The starting design was a nanobody modelled against a DUF3247 family protein, with its CDR2 loop and nearby framework lying along a target helix and its CDR3 loop reaching between that helix and a neighboring patch.

Target sequence: MPKYAPHVYTEQAQIATLEHWVKLLDGQERVRIELDDGSMIAGTVAVRPTIQTYRDEQEREGSNGQLRIDHLDASQEPQWIWMDRIVAVHPMPLGAPQVMP

Starting nanobody: EVQLVESGGGVVQPGRSLRLSCAASGFALSNYIMHWVRQAPGKGLEWIGNIFYDGYTAYNPSLKSLVTISRDDSTNTLYLQMNSLRAEDTAIYYCARLNLRSIRSYGNFDYWGKGTLVTVSS

Co-folded model of the target and the binder:
């Protein structure tokens, strides 16, 4: 069964952005992630995300990736985010206060 | 108001280098992903590369060894360094800002410069 995503990307600039997010998320314990709807998610990245080939609803092939964010409040369920929604990734040193940009 | 103004184009000989500038006003370059694109005569737009808010750069693989993008946040100026210029590099060069900052929302660039013409001619 092929993997499906709501959106897939084939343009060089789009794929470069996804790969950049992978680099910023690699080896990070705590991050603050800005999404395209203006929301912010803070948590930890337990599993390094990967860029993979998916098909969209029209069976077109392209790249995307999924990111799992585990909340700092362990009572909350992990969030799964499609990486094409990411606007910015900010590392959060352990114990760092909430920082305004 | 948002403005982007490219400069530094002109006639250059093959094999030479050229540095283009893009002066931005009305916004801080460090808050956006900025792009360089070009359009050769009779051709469509070609993506050259970009620079992220954190300074990371990505390039069109076919141009990667020939170009470098940089940014000076104190002057709010974007640069494109081009080396070993060839006749096929003749084009109008533009700097551009994305309408939104994610690739899901990646549509048209919302602001473009007027462009600067580079002619590579022996």
């Amino acid at each position: 069964m092929p993997k499906y995503a709501p959106h897939v990307y084939t343009e060089q600039a789009q794929i470069a952005t996804l790969e950049h997010w992978v680099k910023l998320l690699d080896g990070q314990e705590r991050v603050r992630i800005e999404l395209d709807d203006g929301s912010m998610i803070a948590g930890t990245v337990a599993v390094r995300p990967t860029i993979q080939t998916y098909r969209d609803e029209q069976e077109r092939e392209g790249s995307n990736g999924q990111l799992r964010i585990d909340h700092l409040d362990a009572s909350q369920e992990p969030q799964w985010i499609w990486m094409d929604r990411i606007v910015a990734v900010h590392p959060m040193p352990l114990g760092a206060p909430q920082v305004m940009p | 108001e948002v403005q982007l103004v490219e400069s530094g184009g002109g006639v250059v000989q093959p094999g030479r280098s050229l540095r283009l500038s893009c002066a931005a006003s009305g916004f801080a370059l460090s808050n956006y992903i900025m792009h360089w694109v070009r359009q050769a005569p009779g051709k469509g737009l070609e993506w050259i590369g970009n620079i992220f808010y954190d300074g990371y750069t990505a390039y069109n693989p076919s141009l990667k060894s020939l170009v470098t993008i940089s940014r000076d946040d104190s002057t709010n100026t974007l640069y494109l360094q081009m080396n070993s210029l060839r006749a096929e590099d003749t084009a109008i060069y533009y700097c551009a800002r994305l309408n939104l900052r994610s690739i899901r929302s990646y549509g048209n660039f919302d602001y473009w410069g007027k462009g600067t013409l580079v002619t590579v001619s022996s």

Numbering runs sequentially along each chain, not by an antibody scheme. The binder's Trp47, Phe52, Asp54, Tyr56 and Asn60 lined the target helix from Gln12 to Lys23, while CDR3 met the target's acidic Glu34, Asp36 and Asp84. All structures and binding effects described here were computed, not measured.

The first variant, S102T, altered a CDR3 serine that hydrogen-bonded to target Asp36 and rested against target Arg85. The mutation had essentially no effect on predicted binding and was not kept. Threonine made no lasting contact, suggesting that the hydrogen bond was dispensable.

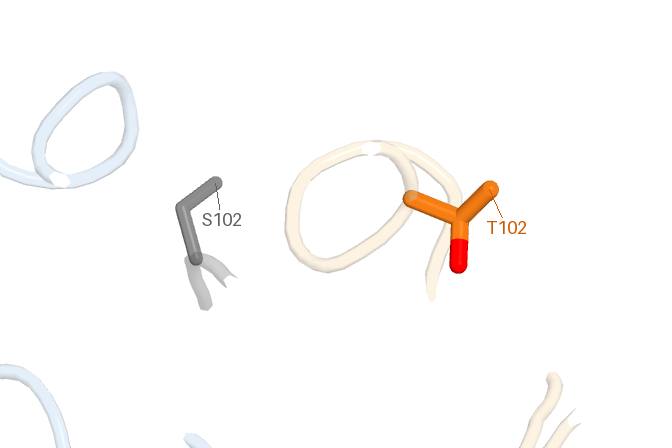
S102T, with the old binder overlaid on the new pose, the old side chain gray and the new one orange; target residues, blue elsewhere, are too distant to appear. Throughout, dashed lines are the polar contacts of just the one model drawn; the description keeps to bonds found in a majority of the models.

Y53F and Y56F removed two CDR2 hydroxyls. Tyr53 had touched target Trp21 and Ala88 and hydrogen-bonded to the Val89 backbone, while Tyr56 lay against target His20 and Lys23. The takeaway for this pair was that predicted binding deteriorated. The variant could not be placed reliably, and neither mutation could be singled out.

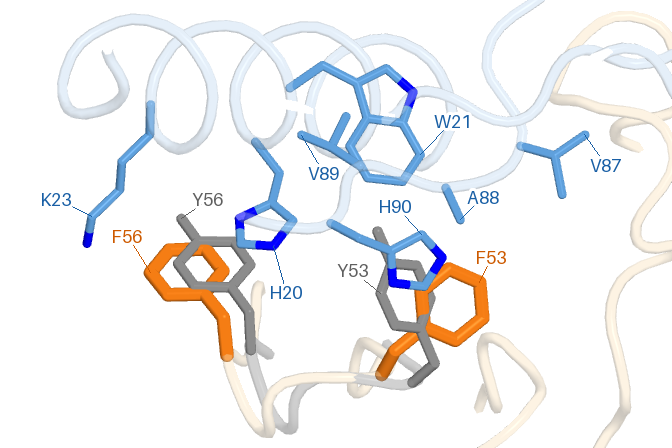
Y53F and Y56F near target His20, Trp21, Lys23 and Val89.

S30F replaced a CDR1 serine that had no stable target contact. With it, the binder was predicted to grip about as well as before. Phenylalanine found no partner either, probably because it sat too far away.

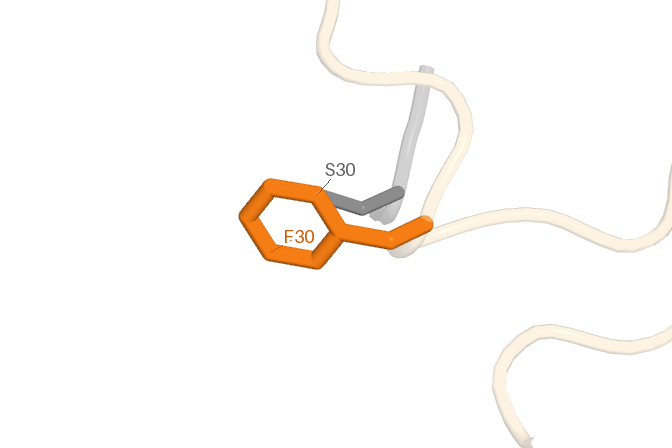
S30F, with no target residue near enough to draw.

F52L swapped out the CDR2 ring resting on target Thr17 and His20. Predicted affinity decreased relative to the starting design. No convincing pose emerged, but leucine may have covered this stretch of helix less well than a flat ring.

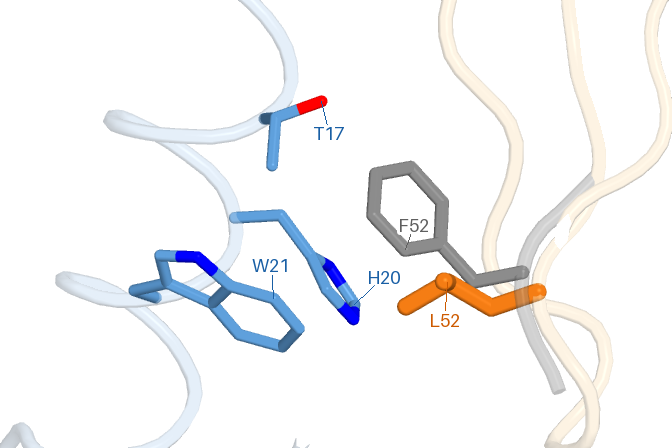
F52L overlaid on the earlier pose, beside target Thr17, His20 and Trp21.

I103L reshaped a CDR3 side chain nestled among target Tyr9, Gln14, Thr17, Leu18 and Asp84. The computed verdict was favorable, making this the best design so far. Leucine kept those neighbors and added a backbone-to-backbone hydrogen bond with Asp84. Moving the side chain's branch one carbon outward may have let the backbones settle together.

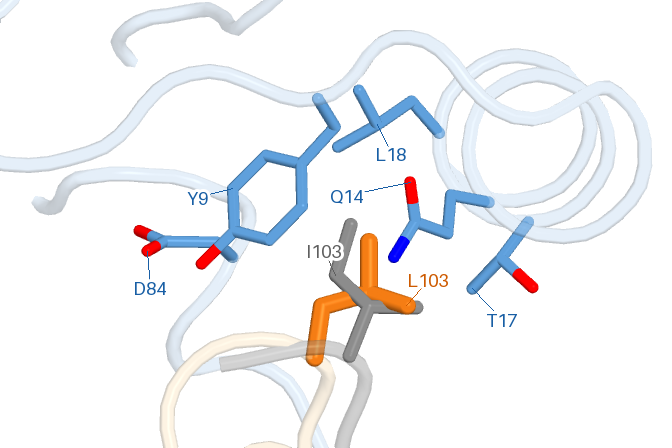
I103L among target Tyr9, Gln14, Thr17, Leu18 and Asp84.

On that background, L100Y and S105Q changed CDR3 residues that only grazed target Val87 and Asp36, respectively. The pair improved predicted binding, and both were carried forward. Tyr100 pressed against target Thr17, Trp21 and Val87 and hydrogen-bonded to the Ile86 backbone, while Gln105 leaned on Asp36. These gains apparently outweighed the binder's Tyr53 losing hold of target Ala88 and Val89.

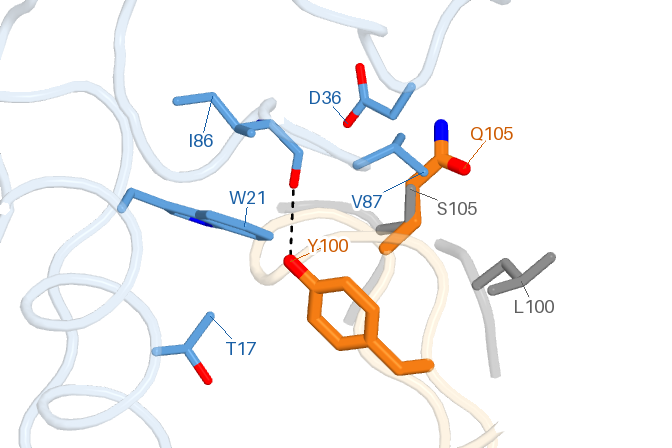
L100Y and S105Q with target Thr17, Trp21, Asp36, Ile86 and Val87.

F52Y and L103F enlarged both the ring on target Thr17 and His20 and the leucine beside target Tyr9 and Leu18. The upshot was that predicted binding deteriorated sharply. There was no dependable pose; crowding at either site was a plausible cause.

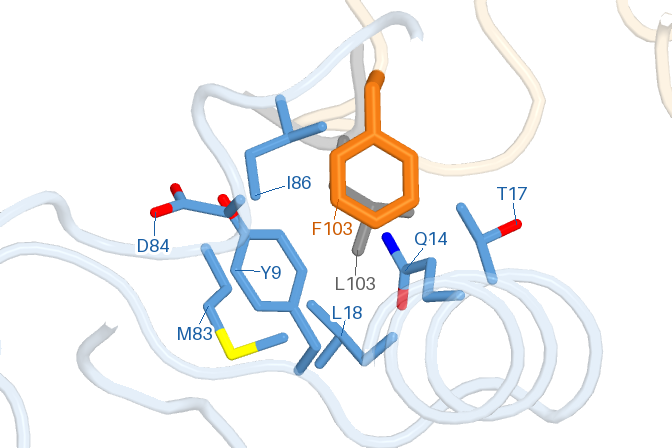
L103F surrounded by target residues including Tyr9, Leu18 and Asp84.

R101M removed the CDR3 arginine that formed a salt bridge with target Glu34. The modelled binder gripped the target worse. Methionine merely brushed target Ile86 and Val87, probably a poor exchange for a charge pair.

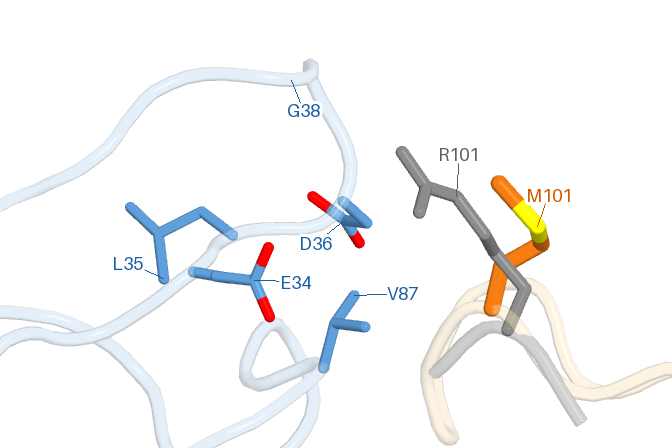
R101M near target Glu34, Asp36 and Val87.

Y56L and S102Y replaced the ring on target His20 and Lys23 and the serine beside target Asp36 and Arg85. Against the best design so far, predicted affinity decreased steeply. No trustworthy pose was available to show which mutation was responsible.

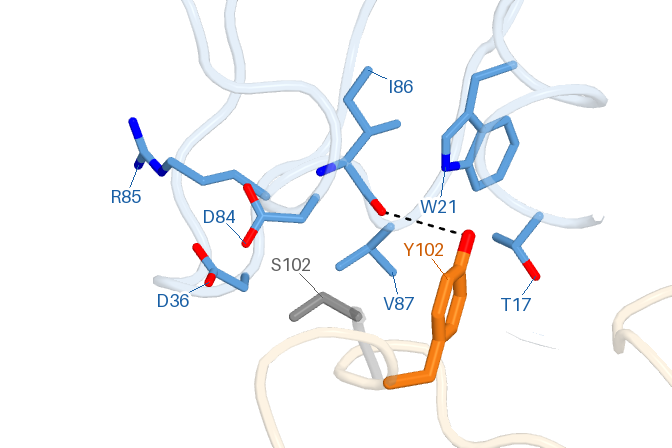
S102Y with target residues including Trp21, Asp36 and Arg85.

S102Y was then tried alone, again replacing the serine bonded to target Asp36. The computed verdict was strongly unfavorable. The new tyrosine made no stable contact, binder Tyr100 lost target Trp21 and Ile86, and binder Leu103 lost its backbone bond to Asp84. Bulk here seemed to disturb the surrounding loop.

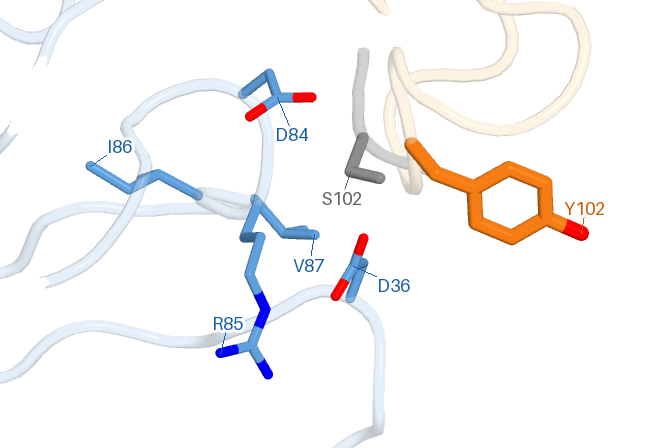
S102Y beside target Asp36 and Asp84 through Val87.

A58D and R104E introduced two acids. Ala58 in CDR2 had skimmed target Ala16, while Arg104 in CDR3 touched target His7 and Arg85 and held Asp84 through a salt bridge and a backbone hydrogen bond. Together they greatly weakened predicted binding, leaving no reliable pose. Repulsion between Glu104 and Asp84 was a likely contributor, though it was not tested separately.

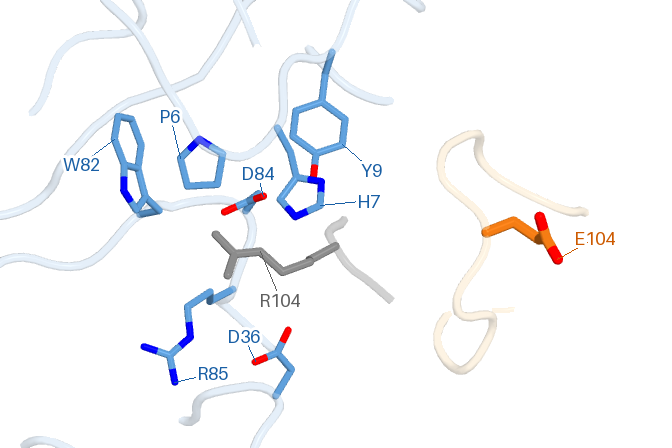
R104E overlaid on the earlier pose, near target His7, Asp84 and Arg85.

D54W replaced the CDR2 aspartate that hydrogen-bonded to target His20. The takeaway was a large deterioration in predicted binding. The pose became uncertain, perhaps because a bulky ring did not fit where a short polar group had been.

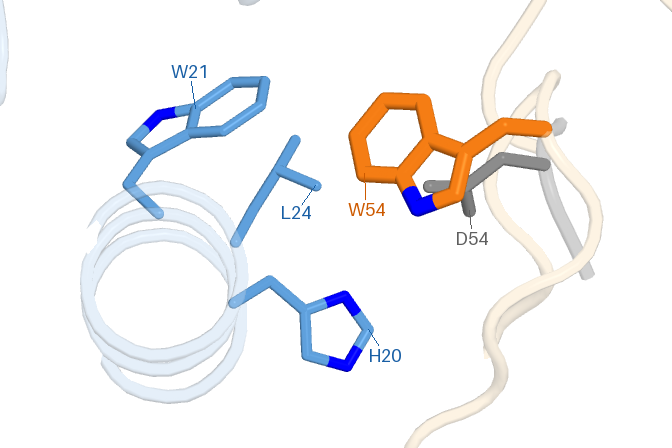
D54W near target His20, Trp21 and Leu24.

Y100H and Q105M changed the tyrosine spanning target Thr17, Trp21, Ile86 and Val87, and the glutamine on target Asp36. With both, the binder was predicted to grip worse. Met105 still touched Asp36, but His100 only grazed Val87, hinting that the smaller ring lacked tyrosine's reach.

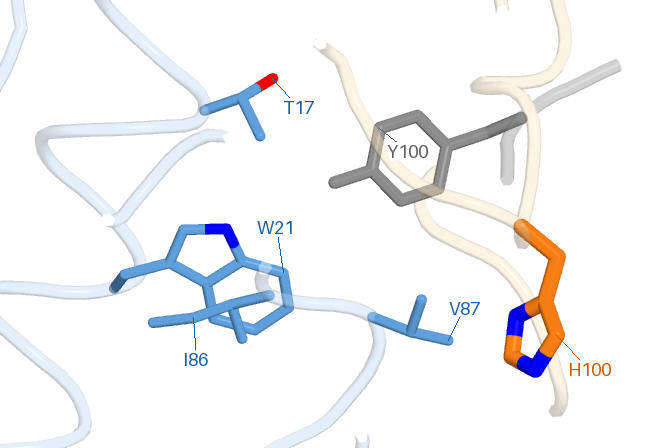
Y100H with target Thr17, Trp21, Ile86 and Val87.

S102N put an amide in place of the serine hydroxyl bonded to target Asp36. Predicted affinity fell far below that of the best design so far. Asparagine touched Asp36 without bonding to it, and binder Tyr100 and Leu103 suffered the same losses as with S102Y. New contacts from binder Tyr53 and Arg104 did not compensate. Even asparagine was apparently too large here.

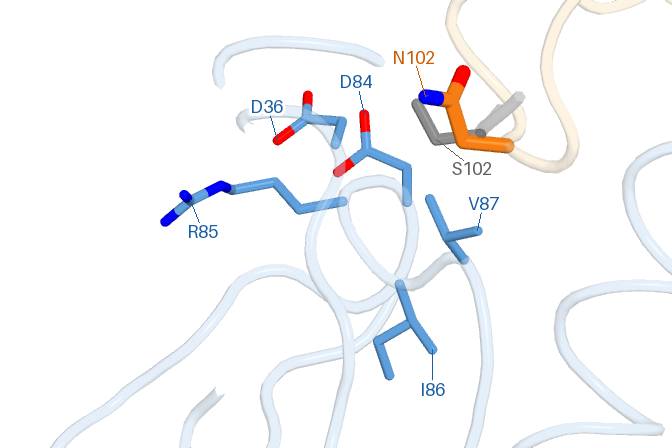
S102N near target Asp36, Asp84 and Arg85.

Q105S restored the original serine where glutamine rested on target Asp36. The computed verdict was neutral, and glutamine stayed. Serine touched and hydrogen-bonded to Asp36, so either residue served, pointing to L100Y as the source of the earlier pair's gain.

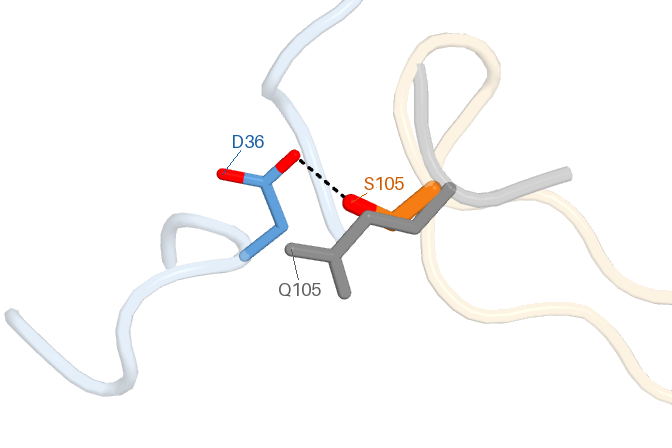
Q105S beside target Asp36.

R101E reversed the charge of the arginine paired with target Glu34. It severely weakened predicted binding. Glutamate scarcely reached target Val87, binder Tyr100 lost Trp21 and Ile86, and binder Gln105 left Asp36. With methionine worse and glutamate far worse, this acidic patch appeared to prefer a positive partner.

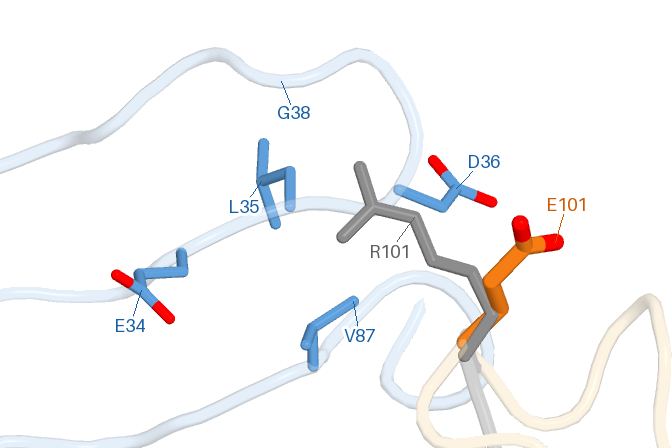
R101E near target Glu34, Asp36 and Val87.

Y56F and Y100L removed the hydroxyl from the ring on target His20 and Lys23 and reverted the tyrosine bridging target Trp21 and Ile86. The upshot was that predicted binding deteriorated badly. Phe56 kept its neighbors, whereas Leu100 had no persistent contact. Losing Tyr100 probably mattered, although a cost from Y56F could not be excluded.

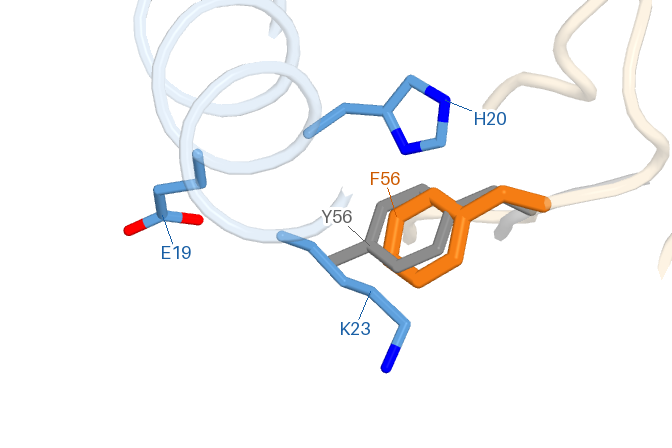
Y56F beside target Glu19, His20 and Lys23.

H35W enlarged a CDR1 residue that just reached target Ala13. The modelled binder gripped about the same, so histidine stayed. Tryptophan settled against Ala13, and binder Arg101 and Tyr106 gained contacts, but Tyr100 lost target Trp21 and Ile86. The gains and losses may have cancelled.

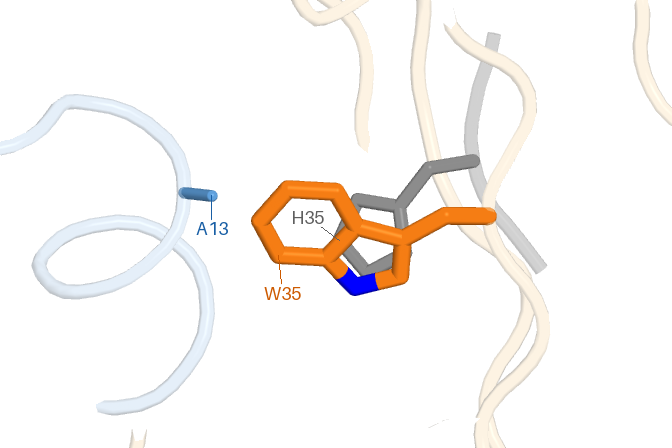
H35W beside target Ala13.

Y53A trimmed the CDR2 tyrosine, which by now hydrogen-bonded to the backbone of target Val87. Predicted affinity increased over the best design so far, and the mutation was kept. Alanine made no regular contact, so contacts alone did not explain the gain. Possibly Tyr53 had been competing with Tyr100 for the same surface.

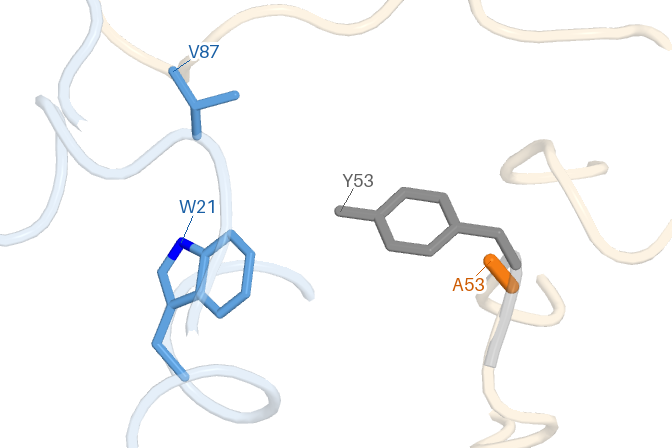
Y53A near target Trp21 and Val87.

The best design overall combined Y53A, L100Y, I103L and S105Q. It had a confidently modelled interface and was predicted to bind far better than the starting design.

Final nanobody: EVQLVESGGGVVQPGRSLRLSCAASGFALSNYIMHWVRQAPGKGLEWIGNIFADGYTAYNPSLKSLVTISRDDSTNTLYLQMNSLRAEDTAIYYCARLNYRSLRQYGNFDYWGKGTLVTVSS

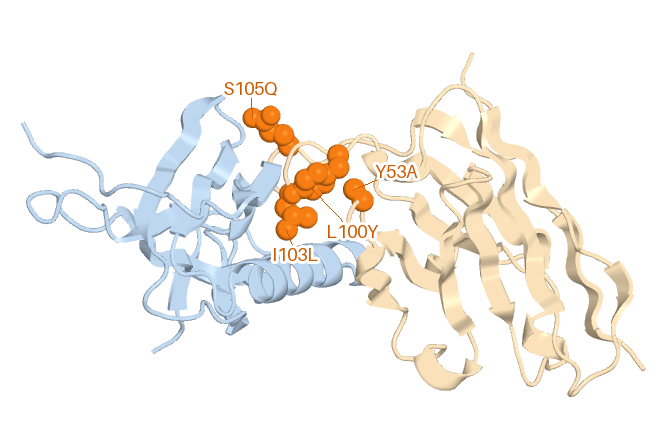
The final complex, with the target pale blue, the binder pale orange and the side chains changed from the start as orange spheres.

For this target, the predictions favored a closely fitted CDR3: tyrosine at 100 to reach target Trp21 and the Ile86 backbone, leucine at 103 beside target Tyr9 and Leu18, and a small serine or threonine at 102. They also favored arginine at 101, although its salt bridge was not among the final contacts, and, less directly, arginine at 104 opposite target Asp84. Along the helix, they supported keeping the binder's aromatic Phe52 and short, polar Asp54, and probably Tyr56, which was only ever changed alongside another residue.

Binder positions 30, 35 and 105 tolerated the single changes tried, and alanine beat tyrosine at 53 with Tyr100 in place. The changes to avoid, by these predictions, were acids facing the target's acidic patches, leucine at 52, tryptophan at 54, and side chains larger than threonine at 102.